The target is a helix-turn-helix domain-containing protein from the Asgard group, with this sequence: MTNRDEQHEDYSPSEDVGSGFSVSHEVSQRDSSIVELYDEGKSTYQIAEELELNRHTVSKVLKKNQIETRTIADYHKLKHEEVVKLFNKGKGKKEIAVILELTDYTVRKVLEERGLVFKKKDRDTILIARYIQMKNKGYDNESISIFLGITQKQLNKYIRNSGVNVTAVRHKTKTIENIADLIRKRLEGTRVTDLSLEYSLDLLLLREIFYDFGLCCDV

The starting design is a 93-residue minibinder: MSEELREKLDEFLEEARESDPATANMRLKALFLELGEKVGVSKKEALRQFFETQFEVLKEADDDEDPYDIMKKTGEELLEWVLEEAEERKKKK

Computed backbone of the complex, before any changes:
Amino acid sequence: MTNRDEQHEDYSPSEDVGSGFSVSHEVSQRDSSIVELYDEGKSTYQIAEELELNRHTVSKVLKKNQIETRTIADYHKLKHEEVVKLFNKGKGKKEIAVILELTDYTVRKVLEERGLVFKKKDRDTILIARYIQMKNKGYDNESISIFLGITQKQLNKYIRNSGVNVTAVRHKTKTIENIADLIRKRLEGTRVTDLSLEYSLDLLLLREIFYDFGLCCDV
Amino acid sequence: MSEELREKLDEFLEEARESDPATANMRLKALFLELGEKVGVSKKEALRQFFETQFEVLKEADDDEDPYDIMKKTGEELLEWVLEEAEERKKKK
């Protein structure tokens, strides 16, 4: 019926040598798999090995889908960002090294460059910098000690040893107090608008407080 | 399961001193949320328990106590709590 004469088409269907319809379907699925694996962060070499393909085929598929290939430096940056992400979730350096296929040395170096791991003296300096930041936001010392996970007496000792002039720290019109009580009430389900009235804090400031203590959103 | 959770806490505590106390405290909170998730504890329940445990430990801490030893006490009490929750949730099945 469609073996028509109007073409250059021959009488037989557009069939390749034993590779017609089935090959087209497999190529489409292959291309989708290549793009998906690349979006997951795998290299063209890893994709080629996993799918048993020629690397040049993988690169062609990515180029056809207008995806710029990553450099070696780009792959290192991706892994280094994952180091920080996993660390902030509480994972240890050895676990991170196994997950990301990095050396313990590389993991530690990344964390040091990002200011997350320090020598002892640097830790005290950073604690005081965090204190000043929180004080500038209006938190009282009791609330800051809770944020830092230390006692107020310990915080006072750090402040004295640092020589920081507390009176030079920027003031806010309203001091943020009673954080422990505020946290308990929020986690018990008290409405944010009710907390705003009870503590005389506007809604924007409350959202900032919840963010600082890790309560933001639907926690 | 209990050995896995213990190992995660022990690895964290061994390394905690390499960070400042604020970073380490936030990381302990994040770790505990993960441990709670593994046993079916909601993020809200885990956060409530984290802060209540921390408040109790801080109340009883000595002025001269190393902040990381305080954190260790908090972490160990949190682990005991989550393991008890895991047992109670198994009994309901």

The site is mostly helical. The binder's first two helices reach the target's Phe87 to Glu95 stretch, its second also meets Phe147 to Gly149, and its third lies against the target's Ile146, Ile183, Arg184 and Leu187. All structures and binding effects here are computed, and would need experiments to confirm them. Each variant is made from the best design so far and compared with it.

Q: Would R27Y be a gain or a loss for binding?

A: A large predicted loss. In binder helix 2, Arg27 hydrogen-bonds to the backbone of target Phe87 and Lys91. Tyrosine bonds to target Asn88 instead, and binder Lys8 and Glu15 lose their salt bridges. A rigid, bulky ring may fit poorly here.

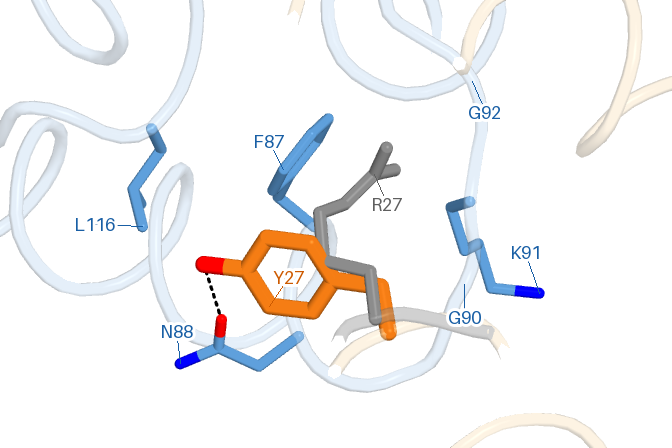
R27Y, with the old side chain gray, the new one orange, and target residues including Phe87, Asn88 and Lys91 blue. Only one of the repeated predictions is pictured each time, with dashes for its possible hydrogen bonds; some don't hold up in repeat predictions, and the text doesn't count them.

Q: What would you expect from R17Q?

A: Expect roughly unchanged binding. Binder Arg17, in helix 1, hydrogen-bonds to target Arg123 through its backbone. Glutamine keeps that bond, which probably explains the tolerance.

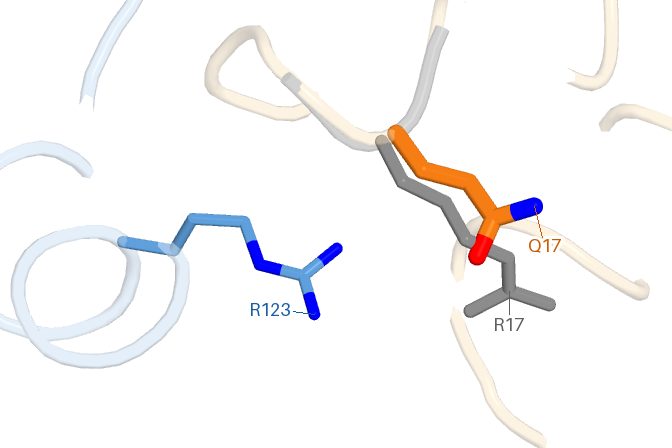
R17Q beside target Arg123.

Q: Would S19M+R48K bind more weakly or more strongly than the best design so far?

A: More weakly, by prediction. Binder loop residue Ser19 trades a hydrogen bond to the backbone of target Leu116 for methionine packing against target Phe87. In binder helix 3, Lys48 still touches target Leu187 but lacks arginine's bond to its backbone. Either loss could matter.

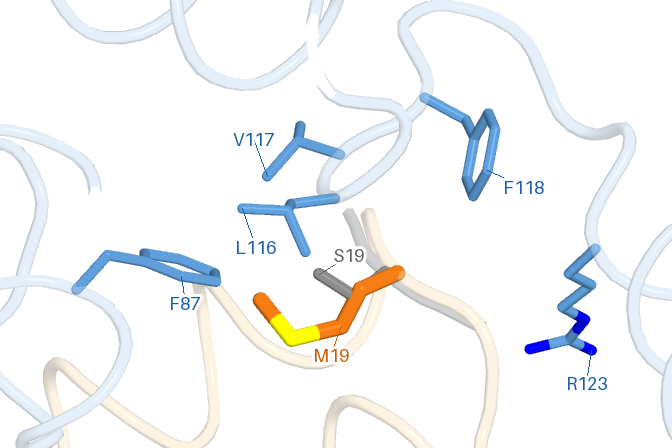
S19M near target Phe87, Leu116 and Phe118.

Q: Is binding worse or better with L47W+Q54E?

A: Far worse, as modelled. In binder helix 3, Leu47 rests against target Leu187 and Val219, while Gln54 grazes target Ile146 and Gly149. The variant cannot be placed reliably, so crowding by tryptophan and an unwelcome charge from glutamate are only guesses.

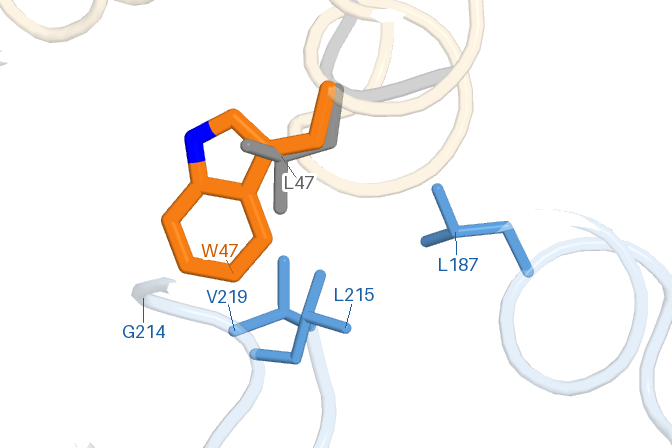
L47W laid onto the earlier design's pose, near target Leu187, Leu215 and Val219.

Q: What happens to affinity when A30E is introduced?

A: Predicted affinity falls sharply. Ala30, in binder helix 2, touches target Lys89, and glutamate adds a salt bridge to it. However, binder Glu15 and Asp20 lose packing against target Lys93 and Arg123, respectively. Accommodating the new pair may cost more than it returns.

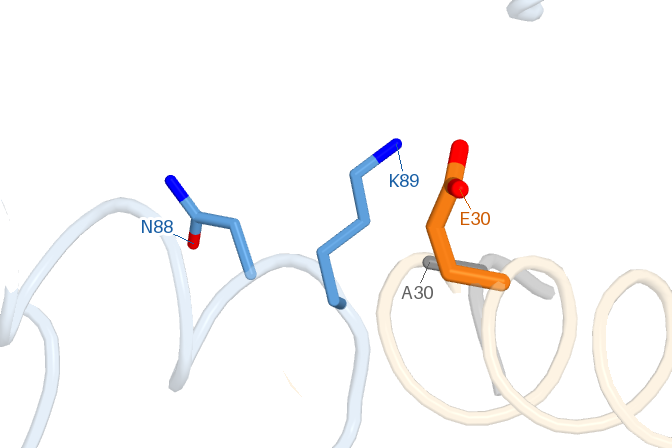
A30E beside target Asn88 and Lys89.

Q: Would A22G+Q54L be a gain or a loss?

A: A predicted gain, and both substitutions are carried forward. In binder helix 2, Gly22 gives up most of alanine's contact with target Leu148. Binder Leu54, like glutamine, only brushes target Ile146 and Gly149. These contacts do not explain the gain, and neither substitution can be credited alone.

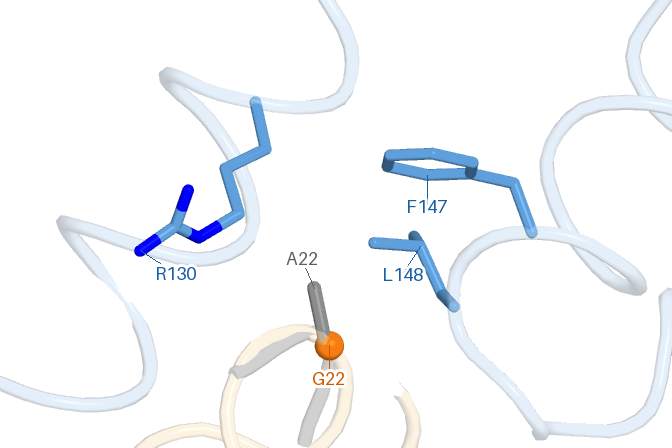
A22G near target Arg130, Phe147 and Leu148.

Q: What would you expect if F12H+D20Q were applied?

A: Expect much weaker binding. Binder loop residue Asp20 now forms a salt bridge with target Arg130; neutral glutamine keeps the packing but loses the charge pairing. In binder helix 1, His12 loses phenylalanine's faint contact with target Gly90. The missing bridge is a plausible cause, though not an isolated one.

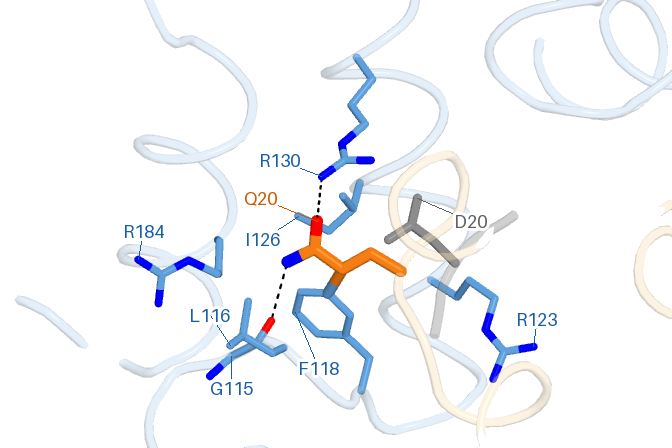
D20Q near target Arg123, Ile126 and Arg130.

Q: Would D20S+A30R bind more weakly or more strongly?

A: Far more weakly, by prediction, with no dependable bound arrangement. Serine removes the charge that pairs binder Asp20 with target Arg130, and arginine puts a positive charge where binder Ala30 meets target Lys89. Either could be harmful.

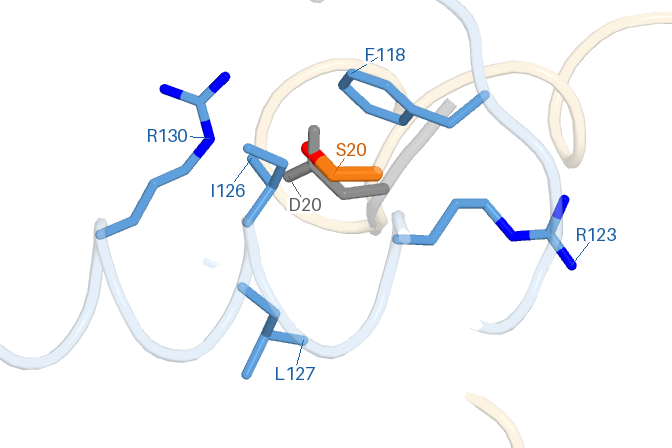
D20S laid onto the earlier design's pose, near target Arg123, Ile126 and Arg130.

Q: Is binding worse or better with P21N?

A: Neither; computed binding is about the same. Pro21, at the start of binder helix 2, leans on target Leu127. Asparagine instead hydrogen-bonds to target Arg123 and the Leu148 backbone, while binder Glu52 loses its salt bridge to target Arg184. The changes may cancel.

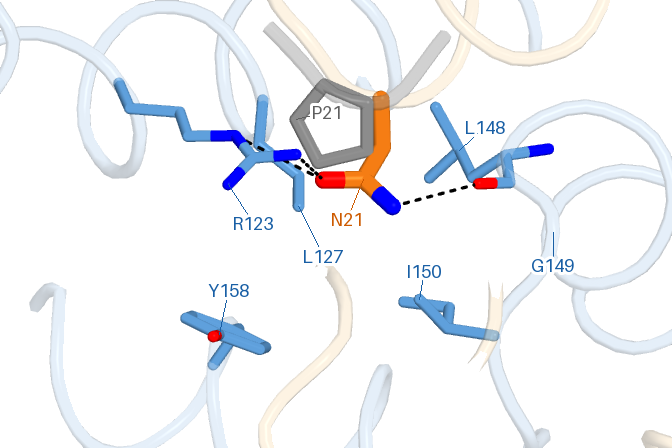
P21N near target Arg123, Leu127 and Leu148.

Q: What happens to affinity with P21K+F55M?

A: Modelled affinity falls. Binder Lys21 forms a salt bridge with target Asp124 but also approaches the target's positive Arg123. In binder helix 3, Phe55 spans target Ile146, Ala180 and Arg184, whereas methionine keeps only Ile146. Repulsion, reduced packing or both may be responsible.

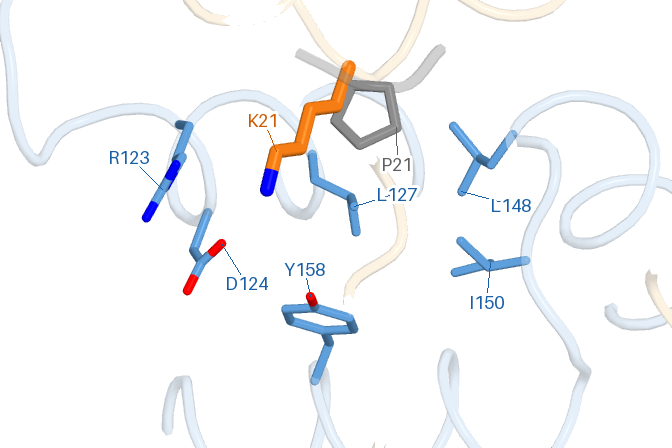
P21K near target Arg123, Asp124 and Leu127.

Q: Would R27A be a gain or a loss for binding?

A: A predicted gain, and it is carried forward. Binder Ala27 gives up arginine's hydrogen bonds and packing along target Phe87 to Lys91, so the contacts offer no explanation. Given tyrosine's result, a small side chain may simply be easier to accommodate.

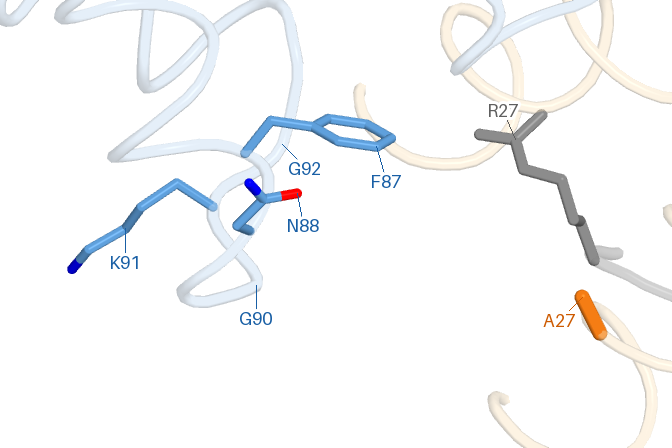
R27A near target Phe87, Asn88 and Lys91.

Q: What would you expect from R48K+I70L?

A: Expect little change in binding. Binder Arg48 by now only rests against target Leu187, and lysine does likewise. In binder helix 4, Leu70 remains, like isoleucine, on the fringe of target Thr151 and Gln154.

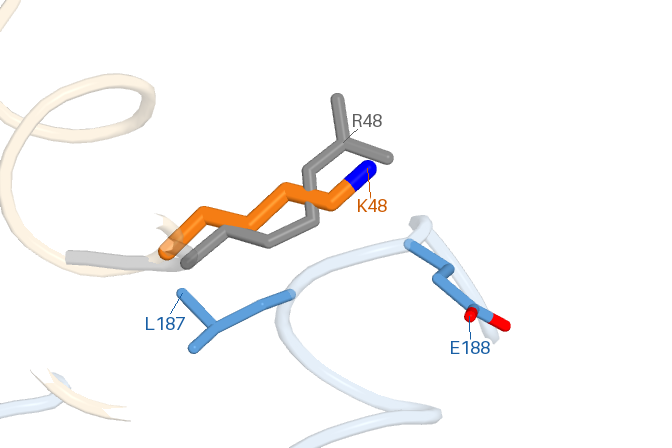
R48K beside target Leu187 and Glu188.

Q: Would R48F bind more weakly or more strongly than the best design so far?

A: Probably neither; the predictions are roughly equal. Binder Phe48 keeps the contact with target Leu187 and also reaches target Glu188. Arginine, lysine and phenylalanine all offer nonpolar surface, which may be all this contact needs.

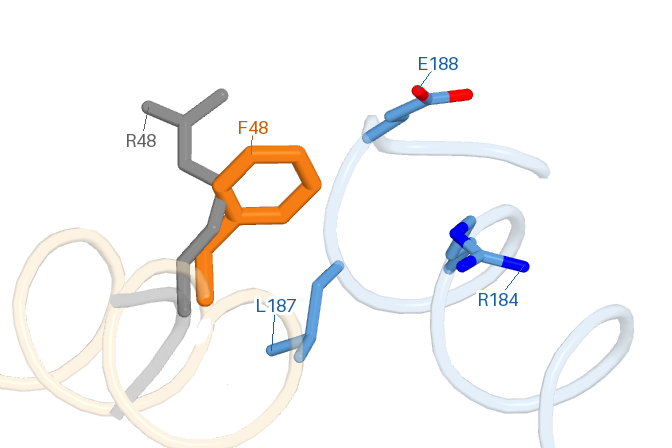
R48F near target Arg184, Leu187 and Glu188.

Q: Is binding worse or better with L54G?

A: Far worse, as computed, and the binder's placement becomes uncertain. Binder Leu54 only skims target Ile146 and Gly149, so lost contact seems an insufficient reason. Flexible glycine may destabilize helix 3, which carries much of the interface.

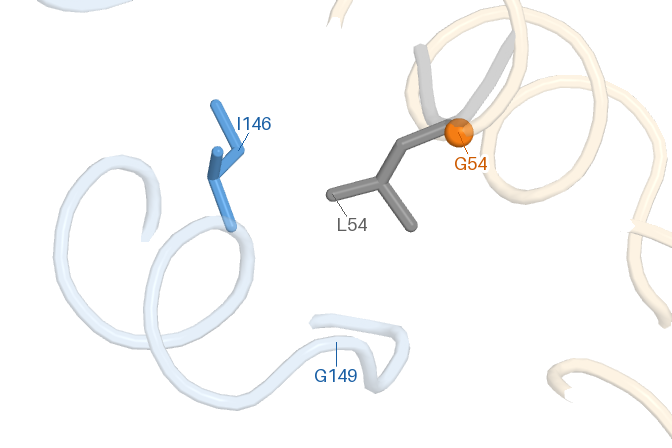
L54G laid onto the earlier design's pose, near target Ile146 and Gly149.

Q: What happens to affinity when K29N is introduced?

A: Predicted affinity falls. From binder helix 2, Lys29 hydrogen-bonds to the backbone of target Phe213. Asparagine, probably too short, loses the bond. The binder also shifts, and its Phe55 loses contact with target Ile183.

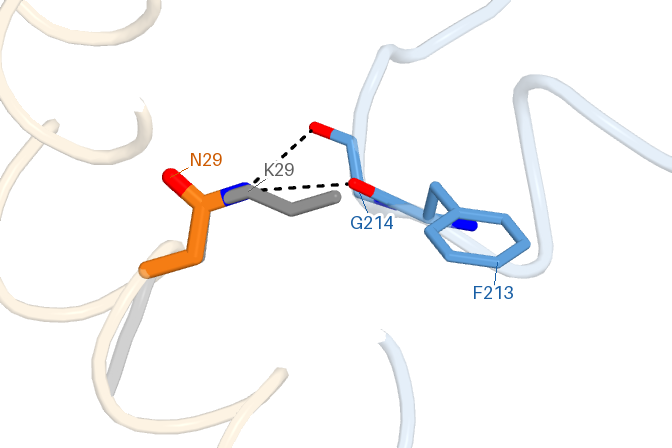
K29N near target Phe213 and Gly214, with the old binder laid onto the new pose.

Q: Would E15D+K44R be a gain or a loss?

A: A predicted loss. In binder helix 1, neither Glu15 nor its replacement has steady target contact at this stage. In helix 3, binder Lys44 lies against target Leu187, while arginine hydrogen-bonds to the backbone of target Leu187 and Val219. These added bonds leave the loss unexplained.

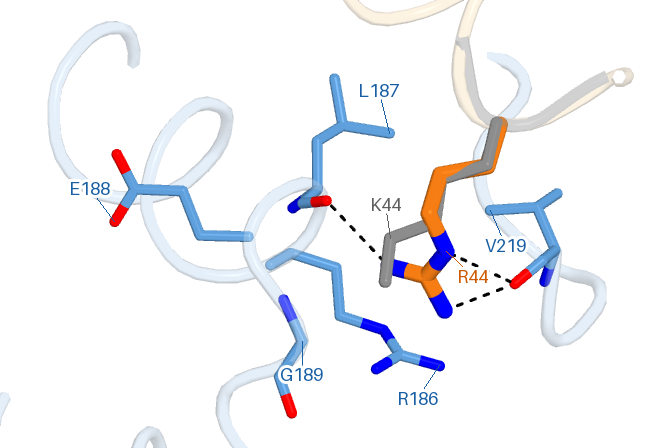
K44R near target Leu187 and Val219, with the old binder laid onto the new pose.

Q: What would you expect from I70L alone?

A: Expect roughly unchanged binding. Either side chain at binder position 70 scarcely reaches target Thr151 and Gln154. Binder Leu58 loses contact with target Thr151, apparently at little cost.

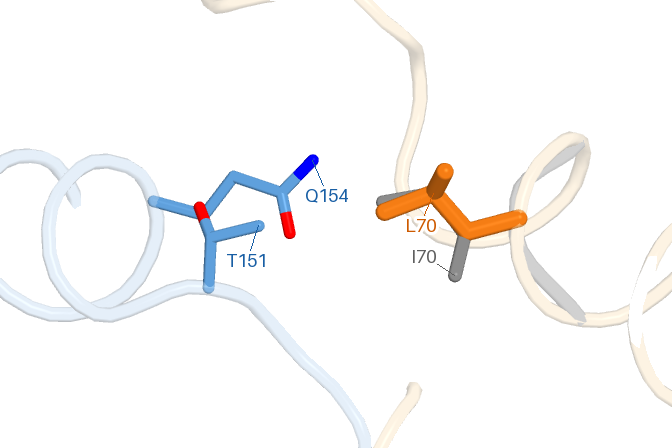
I70L near target Thr151 and Gln154, with the old binder laid onto the new pose.

Q: Would L47A+E65R bind more weakly or more strongly?

A: More weakly, by prediction. Binder Leu47 sits against target Leu215, which alanine hardly reaches, and binder Lys29 loses its bond to target Phe213. Binder loop position 65 keeps its backbone hydrogen bond to target Gln154. Lost packing is a plausible cause, but the charge reversal may contribute.

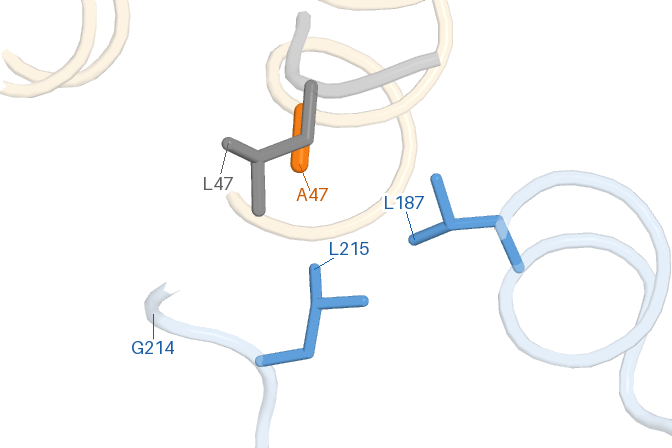
L47A near target Leu187, Gly214 and Leu215.

The best design overall carries A22G+Q54L+R27A and is predicted to bind better than the start, with a confidently modelled interface: MSEELREKLDEFLEEARESDPGTANMALKALFLELGEKVGVSKKEALRQFFETLFEVLKEADDDEDPYDIMKKTGEELLEWVLEEAEERKKKK

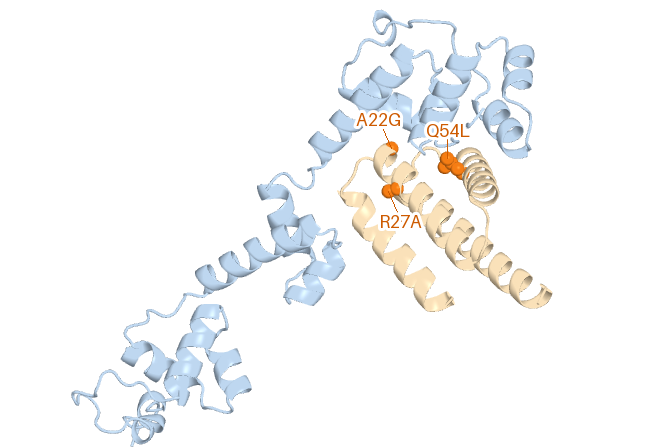
The final complex, with the target pale blue, the binder pale orange and side chains that differ from the start as orange spheres.

The predictions favor a binder with a nonpolar face on helix 3: Leu47, Phe51, Phe55 and Leu58 together cover target Leu215, Phe213, Ile183, Ile146 and Ile150. Around it, they favor a long hydrogen-bond donor at binder position 29 for the backbone of target Phe213, and probably an acid at position 20 near target Arg123 and Arg130. Binder Glu18, Glu52 and Asp63 pair with target Lys93, Arg184 and Lys153, respectively, although no variant substitutes them.

On the binder, the predictions also favor a small side chain at position 27, and Gly22 together with Leu54, while positions 17, 48 and 70 tolerate some change. They disfavor tyrosine at 27, asparagine at 29, glutamate at 30 and glycine at 54. An added salt bridge or hydrogen bond is not enough on its own to improve predicted binding to this target.